Q: The target is the cell wall hydrolase SleB domain-containing protein, with this sequence: MTEAILCLAIAIYNESKGEPTKGQYAVAEVIHNRSNHNDYPDSYCGVVKQRGQFSWYKGSQSLKPPKHENKAWDESLKVAKNFSTKKTNYTKGSLYFNHQRLGVRFGKTLKCKIGNHVFF

The starting minibinder is: SRAEELKRAFTTALEEEADLGEVANLYQYLREAGLDPRAYINDSPMARYLVDRAEKEYDEYKRSQ

This is the structural model for those sequences.
């Protein structure tokens, strides 16, 4: 398992465990889209580690897989591996997502809603 | 009131070190309500960083109007 796939899987797990599978792919897409955008770090791990972007990231310890049996983790890892092989684009190139309770930030355009998230 | 709810949500988000996405939404909601989010910042370097980022984004949005 590559470091890139691990970073992606950890982010999917923390941001979308319990969401439908399509919503987990959508989170992977945002991280991927950021990694290809000039304003962001150019790797999945760089995007995930970016200061202030993911509140659960406190340092290298935050990038460790769960130690015990964890079905949500298994799903997140499977999504990360599959996405790495064949990219999806449900989010239409979205760079951002929020829980739907927060909504789309001003000046941004809603591109889709999946599960409990809005992507824009 | 909505203003008090927004203030409380914002200060809670800063105290809990919420991510930029949440802080940026709450920042803009406060500004649109006529409130000054910087009046509610705690003395945390992370809080200042997040609010600086949120303000930059909001100011860019306002310039585009």
């Amino acid at each position: 398992m590559t470091e890139a796939i691990l970073c992606l899987a950890i982010a999917i797990y923390n941001e979308s465990k319990g969401e439908p599978t399509k919503g987990q792919y959508a989170v992977a897409e945002v991280i991927h889209n950021r990694s290809n955008h000039n304003d962001y770090p150019d790797s999945y791990c760089g995007v995930v580690k970016q200061r202030g972007q993911f509140s659960w990231y406190k340092g290298s310890q935050s990038l460790k897989p769960p130690k015990h049996e964890n079905k949500a983790w298994d799903e997140s890892l499977k999504v990360a591996k599959n996405f790495s092989t064949k990219k999806t684009n449900y989010t239409k190139g979205s760079l951002y997502f929020n829980h739907q309770r927060l909504g789309v930030r001003f000046g941004k355009t809603l591109k889709c809603k999946i599960g409990n998230h809005v992507f824009f | 009131s909505r203003a008090e709810e927004l203030k409380r949500a914002f200060t809670t988000a800063l105290e809990e070190e919420a991510d930029l996405g949440e802080v940026a939404n709450l920042y803009q909601y406060l500004r649109e309500a006529g409130l000054d989010p910087r009046a509610y910042i705690n003395d945390s370097p992370m809080a200042r960083y997040l609010v600086d980022r949120a303000e930059k984004e909001y100011d860019e949005y306002k310039r585009s109007q």

A: All structures and binding outcomes here are predictions from modeled complexes, not measurements.

Q: Could Glu17Asp/Tyr29Ala/Met46Leu/Arg53Asn boost the binder's predicted affinity?

A: No, predicted binding falls sharply, with no reliable pose. In the starting design, Glu17 forms a salt bridge with target Lys58, while Tyr29, on helix 2, hydrogen-bonds to the backbone of target Leu102 and rests against Phe106. Aspartate has less reach and alanine has no ring, so either could matter. The other two positions only graze the target.

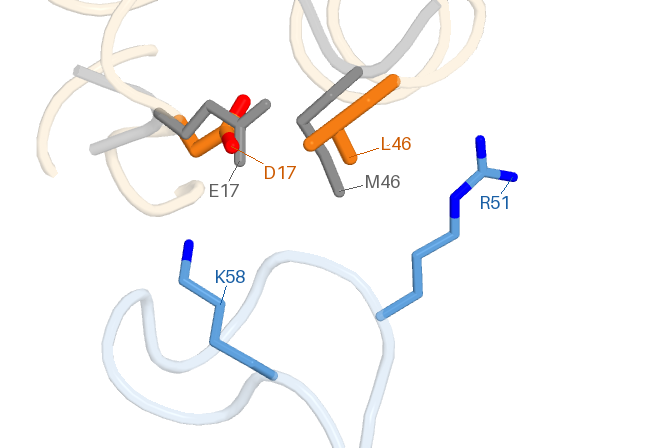
Glu17Asp and Met46Leu near target Lys58 and Arg51, with old side chains gray, new ones orange and target residues blue. In every panel, a dashed line is a polar contact in that particular model; the text goes by what most predictions agree on, which may be fewer bonds.

Q: Is Gln28His/Tyr29Val/Leu50Arg/Tyr58Ile an upgrade or a downgrade?

A: A large predicted downgrade, without a dependable pose. Gln28 and Tyr29 both lie against target Phe106 and hydrogen-bond to its loop's backbone, which valine's side chain cannot do. Arg50 also puts a positive charge where leucine meets target Gly52, next to Arg51. The blame cannot be apportioned.

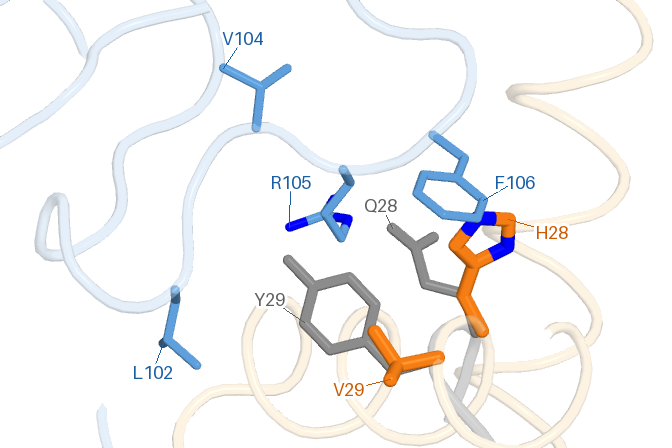
Gln28His and Tyr29Val, laid onto the baseline pose, near target Leu102, Arg105 and Phe106.

Q: Would you expect Asp19His/Gly21Ser to help the binder engage?

A: No, it is expected to hinder engagement greatly, and the pose becomes uncertain. Loop residue Asp19 touches target Phe54 but sits near the like-charged Glu15, so replacing it looks reasonable. Gly21, however, just brushes target Asn98 and Arg105, and a side chain there may disturb the close fit.

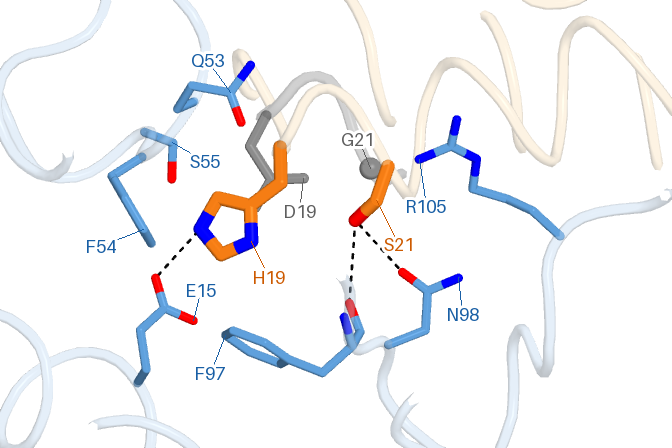
Asp19His and Gly21Ser near target Glu15, Phe54, Asn98 and Arg105.

Q: Could Gly21Gln/Tyr49Gln strengthen predicted binding?

A: No, it is predicted to weaken binding greatly, leaving no convincing pose. Position 21 again gains bulk. On helix 3, Tyr49 lies against target Arg51 and hydrogen-bonds to its backbone, and glutamine gives up the aromatic face that suits an arginine.

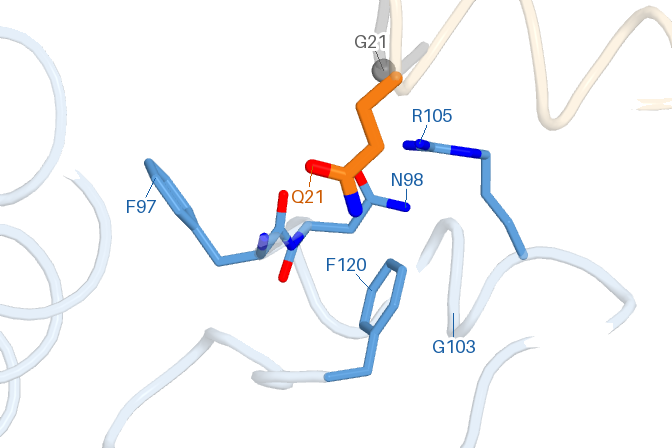
Gly21Gln, laid onto the baseline pose, near target Phe97, Asn98 and Arg105.

Q: Is Asp19Leu/Ala24Ile/Pro45Ile/Met46Phe a step up or down?

A: A long step down in the prediction, with no settled pose. Ala24 nestles against target Arg105, where a branched isoleucine may not fit. The other changes put hydrophobic groups near charged target residues: Leu19 by Glu15, and Ile45 and Phe46 by Arg51.

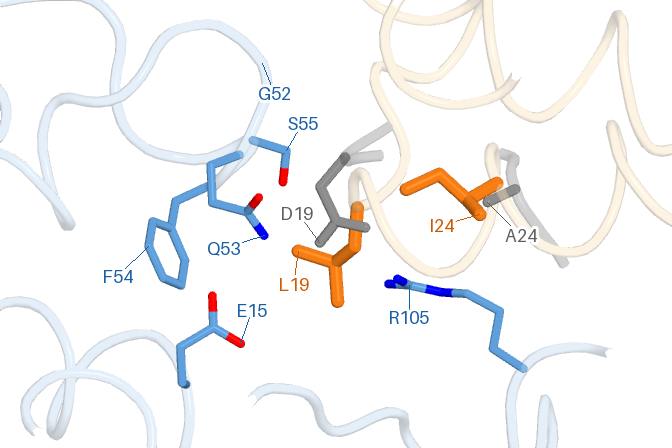
Asp19Leu and Ala24Ile near target Glu15, Phe54 and Arg105.

Q: Should Glu32Gly/Tyr49Ile/Leu50Phe/Glu57Ser help engagement?

A: No, it is expected to hinder it severely, and no trustworthy pose emerges. The changes remove the side chains that meet target Phe106 (Glu32), Arg51 (Tyr49) and Arg105 (Glu57, through a salt bridge), and add bulk beside Gly52. Glycine may also loosen helix 2.

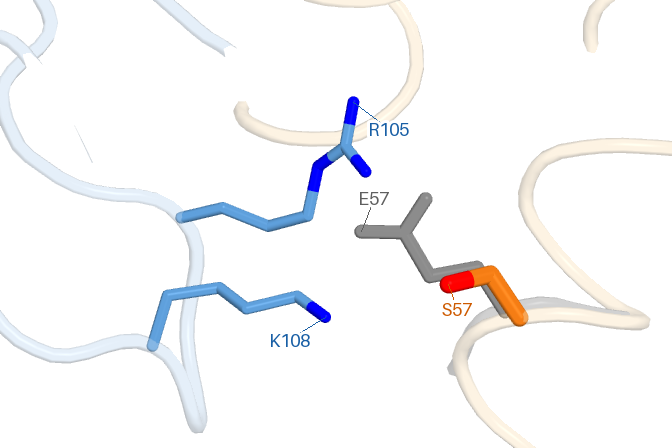
Glu57Ser near target Arg105 and Lys108.

Q: Could Pro45Ser/Leu50Ala raise predicted affinity?

A: Yes, predicted affinity rises, and this becomes the baseline. Ser45 only grazes target Arg51, as proline does. Ala50 gives up leucine's contact with target Gly52, and binder Leu20 settles there instead. Tyr49 loses its hydrogen bond, but Asp19 no longer sits close to target Glu15. A smaller residue at 50 may let the binder seat better, though neither change is tested alone.

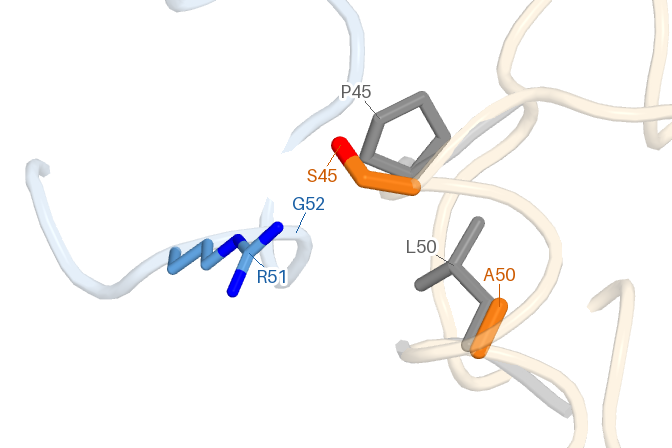
Pro45Ser and Leu50Ala near target Arg51 and Gly52.

Q: Is Asp19Ser/Asn25Ser/Gln28Glu/Met46Glu an upgrade or a downgrade?

A: A predicted upgrade, and all four changes carry forward. Glu46 turns a packing contact with target Arg51 into a salt bridge. Glu28 adds one with Arg105 while keeping glutamine's contacts with Phe106. Ser25 drops asparagine's hydrogen bonds to the target backbone but still bonds to Asn98 and touches Leu102, which binder Leu26 now reaches too. Ser19 remains peripheral. Matching acids to the target's arginines plausibly helps, but the credit is shared.

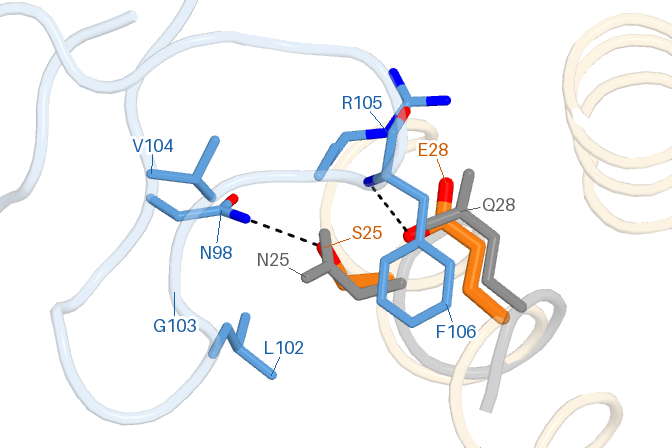
Asn25Ser and Gln28Glu near target Asn98, Leu102, Arg105 and Phe106.

Q: Would you expect Leu20Gly/Tyr58Met to improve engagement?

A: No, it is expected to hinder it greatly. Gly20 keeps the backbone-to-backbone hydrogen bond with target Gly52 but loses leucine's packing there, and Leu26 leaves target Leu102. Met58 and binder Lys62 gain contact with target Phe106, apparently too little to compensate. Leucine may be needed to brace the hydrogen bond.

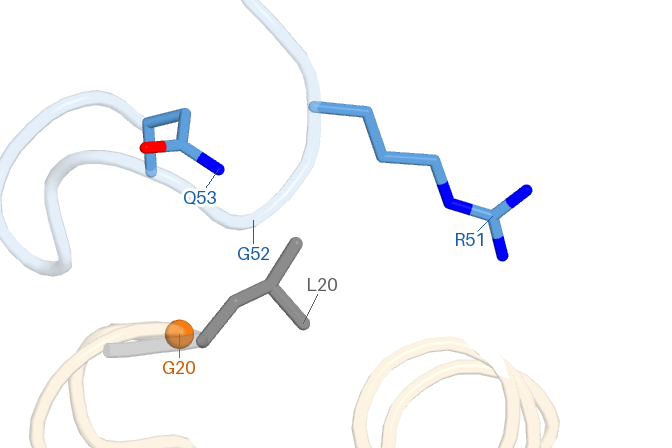
Leu20Gly near target Arg51, Gly52 and Gln53.

Q: Could Glu17Val/Ala24Gly/Leu26Phe/Glu57Gln tighten modeled binding?

A: No, predicted binding is far weaker and the pose unreliable. Val17 and Gln57 cannot form the salt bridges with target Lys58 and Arg105. Gly24 removes a methyl group lying against Arg105, and Phe26 may crowd target Leu102.

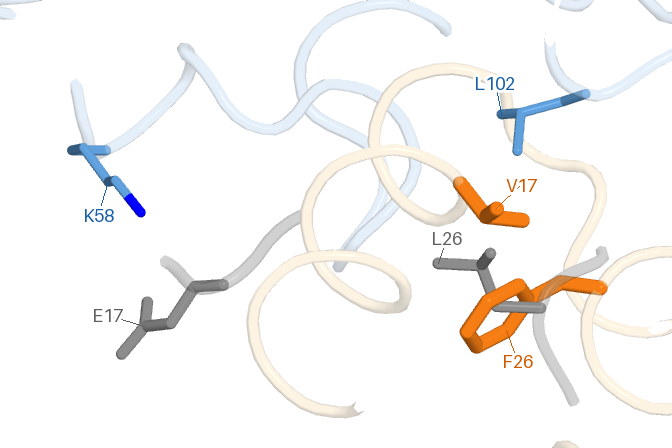
Leu26Phe and Glu17Val, laid onto the baseline pose, near target Leu102 and Lys58.

Q: Does Ser25Trp/Tyr61Phe move the design up or down?

A: Far down in the prediction, with no credible pose. Ser25 fits between target Asn98 and Leu102, a space probably too tight for tryptophan. Phe61 keeps the ring that meets target Phe106 and Gly107, so it seems the milder change.

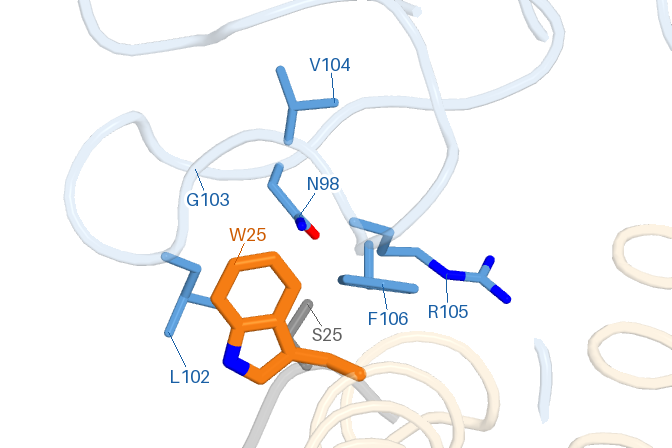
Ser25Trp near target Asn98, Leu102 and Arg105.

Q: Should Ser25Asn/Glu28Gly help the binder engage?

A: No, it is expected to hinder engagement badly, and the pose is no longer dependable. Asn25 is compatible with the starting pose, so suspicion falls on Gly28. It gives up the salt bridge with target Arg105 and the side-chain contacts with Phe106, and may destabilize the helix.

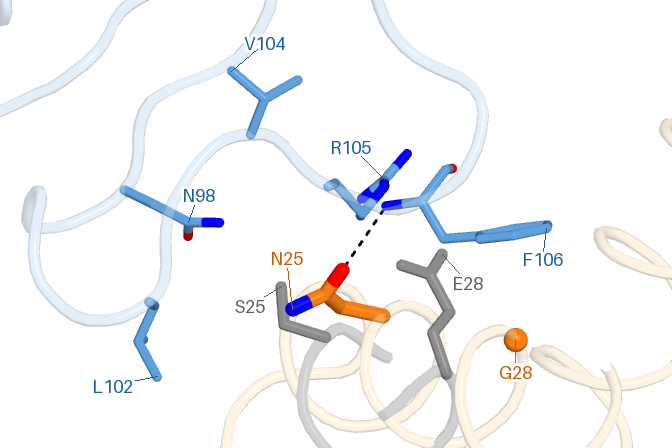
Ser25Asn and Glu28Gly near target Asn98, Arg105 and Phe106.

Q: Could Ser25Asn/Tyr29Ala boost predicted affinity?

A: No, it is predicted to reduce binding. Asn25 hydrogen-bonds widely, to target Asn98, Arg105 and the backbone from Leu102 to Val104, but Ala29 loses tyrosine's hold on Leu102 and Phe106. Other binder residues shift onto Phe106, while Leu26, Glu32 and the Glu28 salt bridge disengage. The extra hydrogen bonds apparently cannot replace the ring.

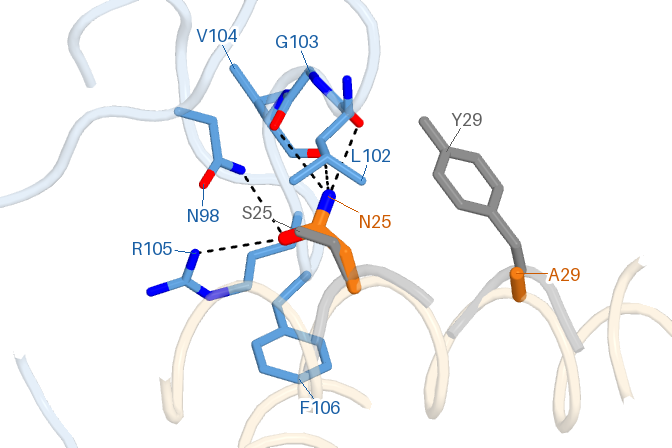
Ser25Asn and Tyr29Ala near target Asn98, Leu102, Arg105 and Phe106.

Q: Is Ala33Leu/Tyr49Trp an upgrade or a downgrade?

A: A predicted upgrade, and the new baseline. Tyr49 touches target Arg51, whereas the larger tryptophan covers both Arg51 and Gly52, a plausible source of the gain. Position 33 has no lasting target contact before or after, so any contribution is probably indirect. The gain comes despite losing Glu28's salt bridge with target Arg105.

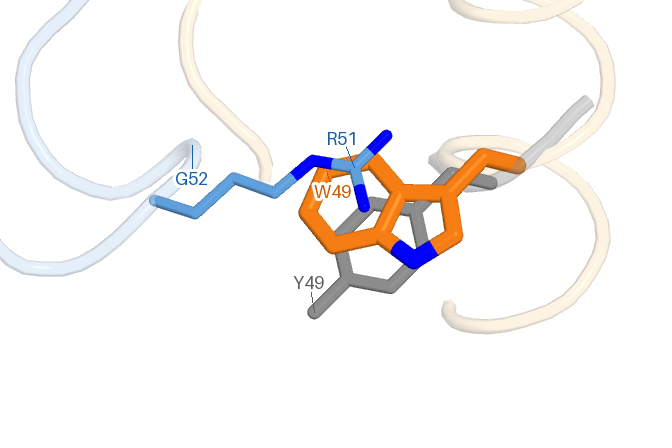
Tyr49Trp near target Arg51 and Gly52.

Q: Would you expect Gly21Asn/Ala39Arg/Trp49Tyr/Arg53Gln to aid engagement?

A: No, it is expected to hinder it. Asn21 adds hydrogen bonds to target Asn98, Arg105 and the Phe97 backbone, and the Glu28 salt bridge returns, but Tyr49 no longer covers target Gly52. Positions 39 and 53 stay off the interface. A side chain can evidently fit at 21, though burying a polar group may cost what its bonds repay, and the smaller ring at 49 may also hurt.

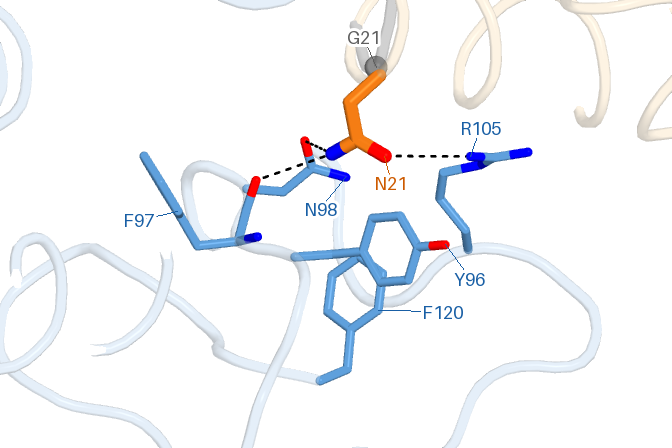
Gly21Asn near target Phe97, Asn98 and Arg105.

Q: Could Glu46Gln/Trp49Asp strengthen modeled binding?

A: No, it is predicted to weaken it. Gln46 lets go of target Arg51, and Asp49 takes over the salt bridge at the price of tryptophan's packing on Arg51 and Gly52. Binder Ala24 and Glu28 regain contacts with target Arg105, yet an acid and a ring together seem to serve Arg51 better than an acid alone.

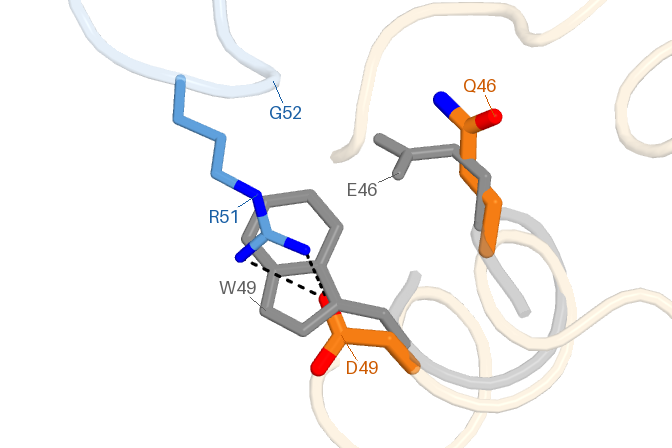
Trp49Asp and Glu46Gln near target Arg51 and Gly52.

Q: Is Ser25Ala/Glu46Leu a step up or down?

A: A large predicted step down. Ala25 loses serine's hydrogen bond to target Asn98 and its contact with Leu102, while Leu46 loses the salt bridge and only skims Arg51. Ala24 and Glu28 again pick up target Arg105, which does not offset losing both polar anchors.

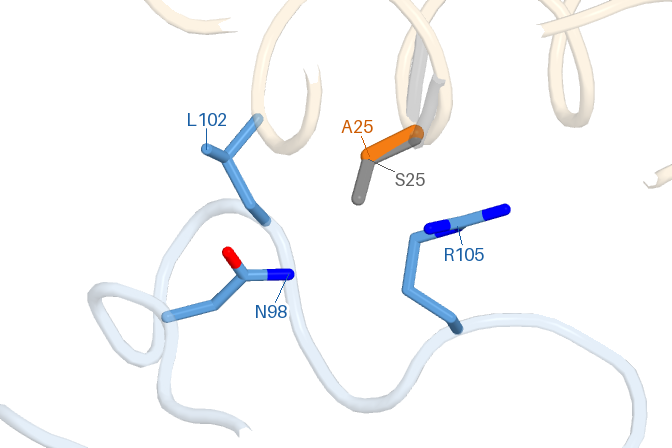
Ser25Ala near target Asn98, Leu102 and Arg105.

Q: Which design is best overall?

A: The baseline carrying Asp19Ser/Asn25Ser/Gln28Glu/Ala33Leu/Pro45Ser/Met46Glu/Tyr49Trp/Leu50Ala. It is predicted to bind far better than the start, with a confidently modeled interface. Its sequence is: SRAEELKRAFTTALEEEASLGEVASLYEYLRELGLDPRAYINDSSEARWAVDRAEKEYDEYKRSQ

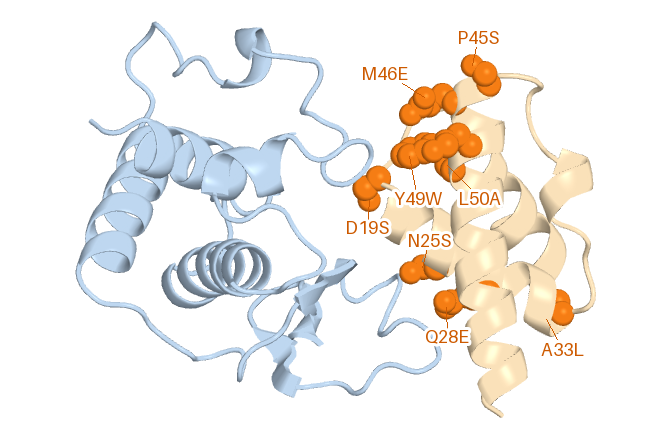
The final complex, with the target pale blue, the binder pale orange and side chains that differ from the start as orange spheres.

Q: What does this target want from a binder?

A: The predictions favor a grip on two target loops. Along the loop from Leu102 to Gly107, they favor an aromatic hydrogen-bonding residue at binder position 29, as in Tyr29, and a small polar one at 25 to reach target Asn98. Binder Glu22 and Leu26 flank target Leu102, while Glu28, Glu32 and Tyr61 surround Phe106.

At target Arg51 and Gly52, they favor an acid at binder position 46, a broad aromatic ring at 49, leucine at 20 and a small residue at 50. Binder Glu17 and Glu57 complete the interface by pairing with target Lys58 and Arg105.

They disfavor designs that add bulk at binder positions 21, 24 or 25, put glycine in place of contacting helix residues, or remove the rings at 29 and 49 or the acids at 17, 46 and 57. Extra hydrogen bonds do not by themselves mean better predicted binding. Because every trial combines changes, each single-position preference remains an inference.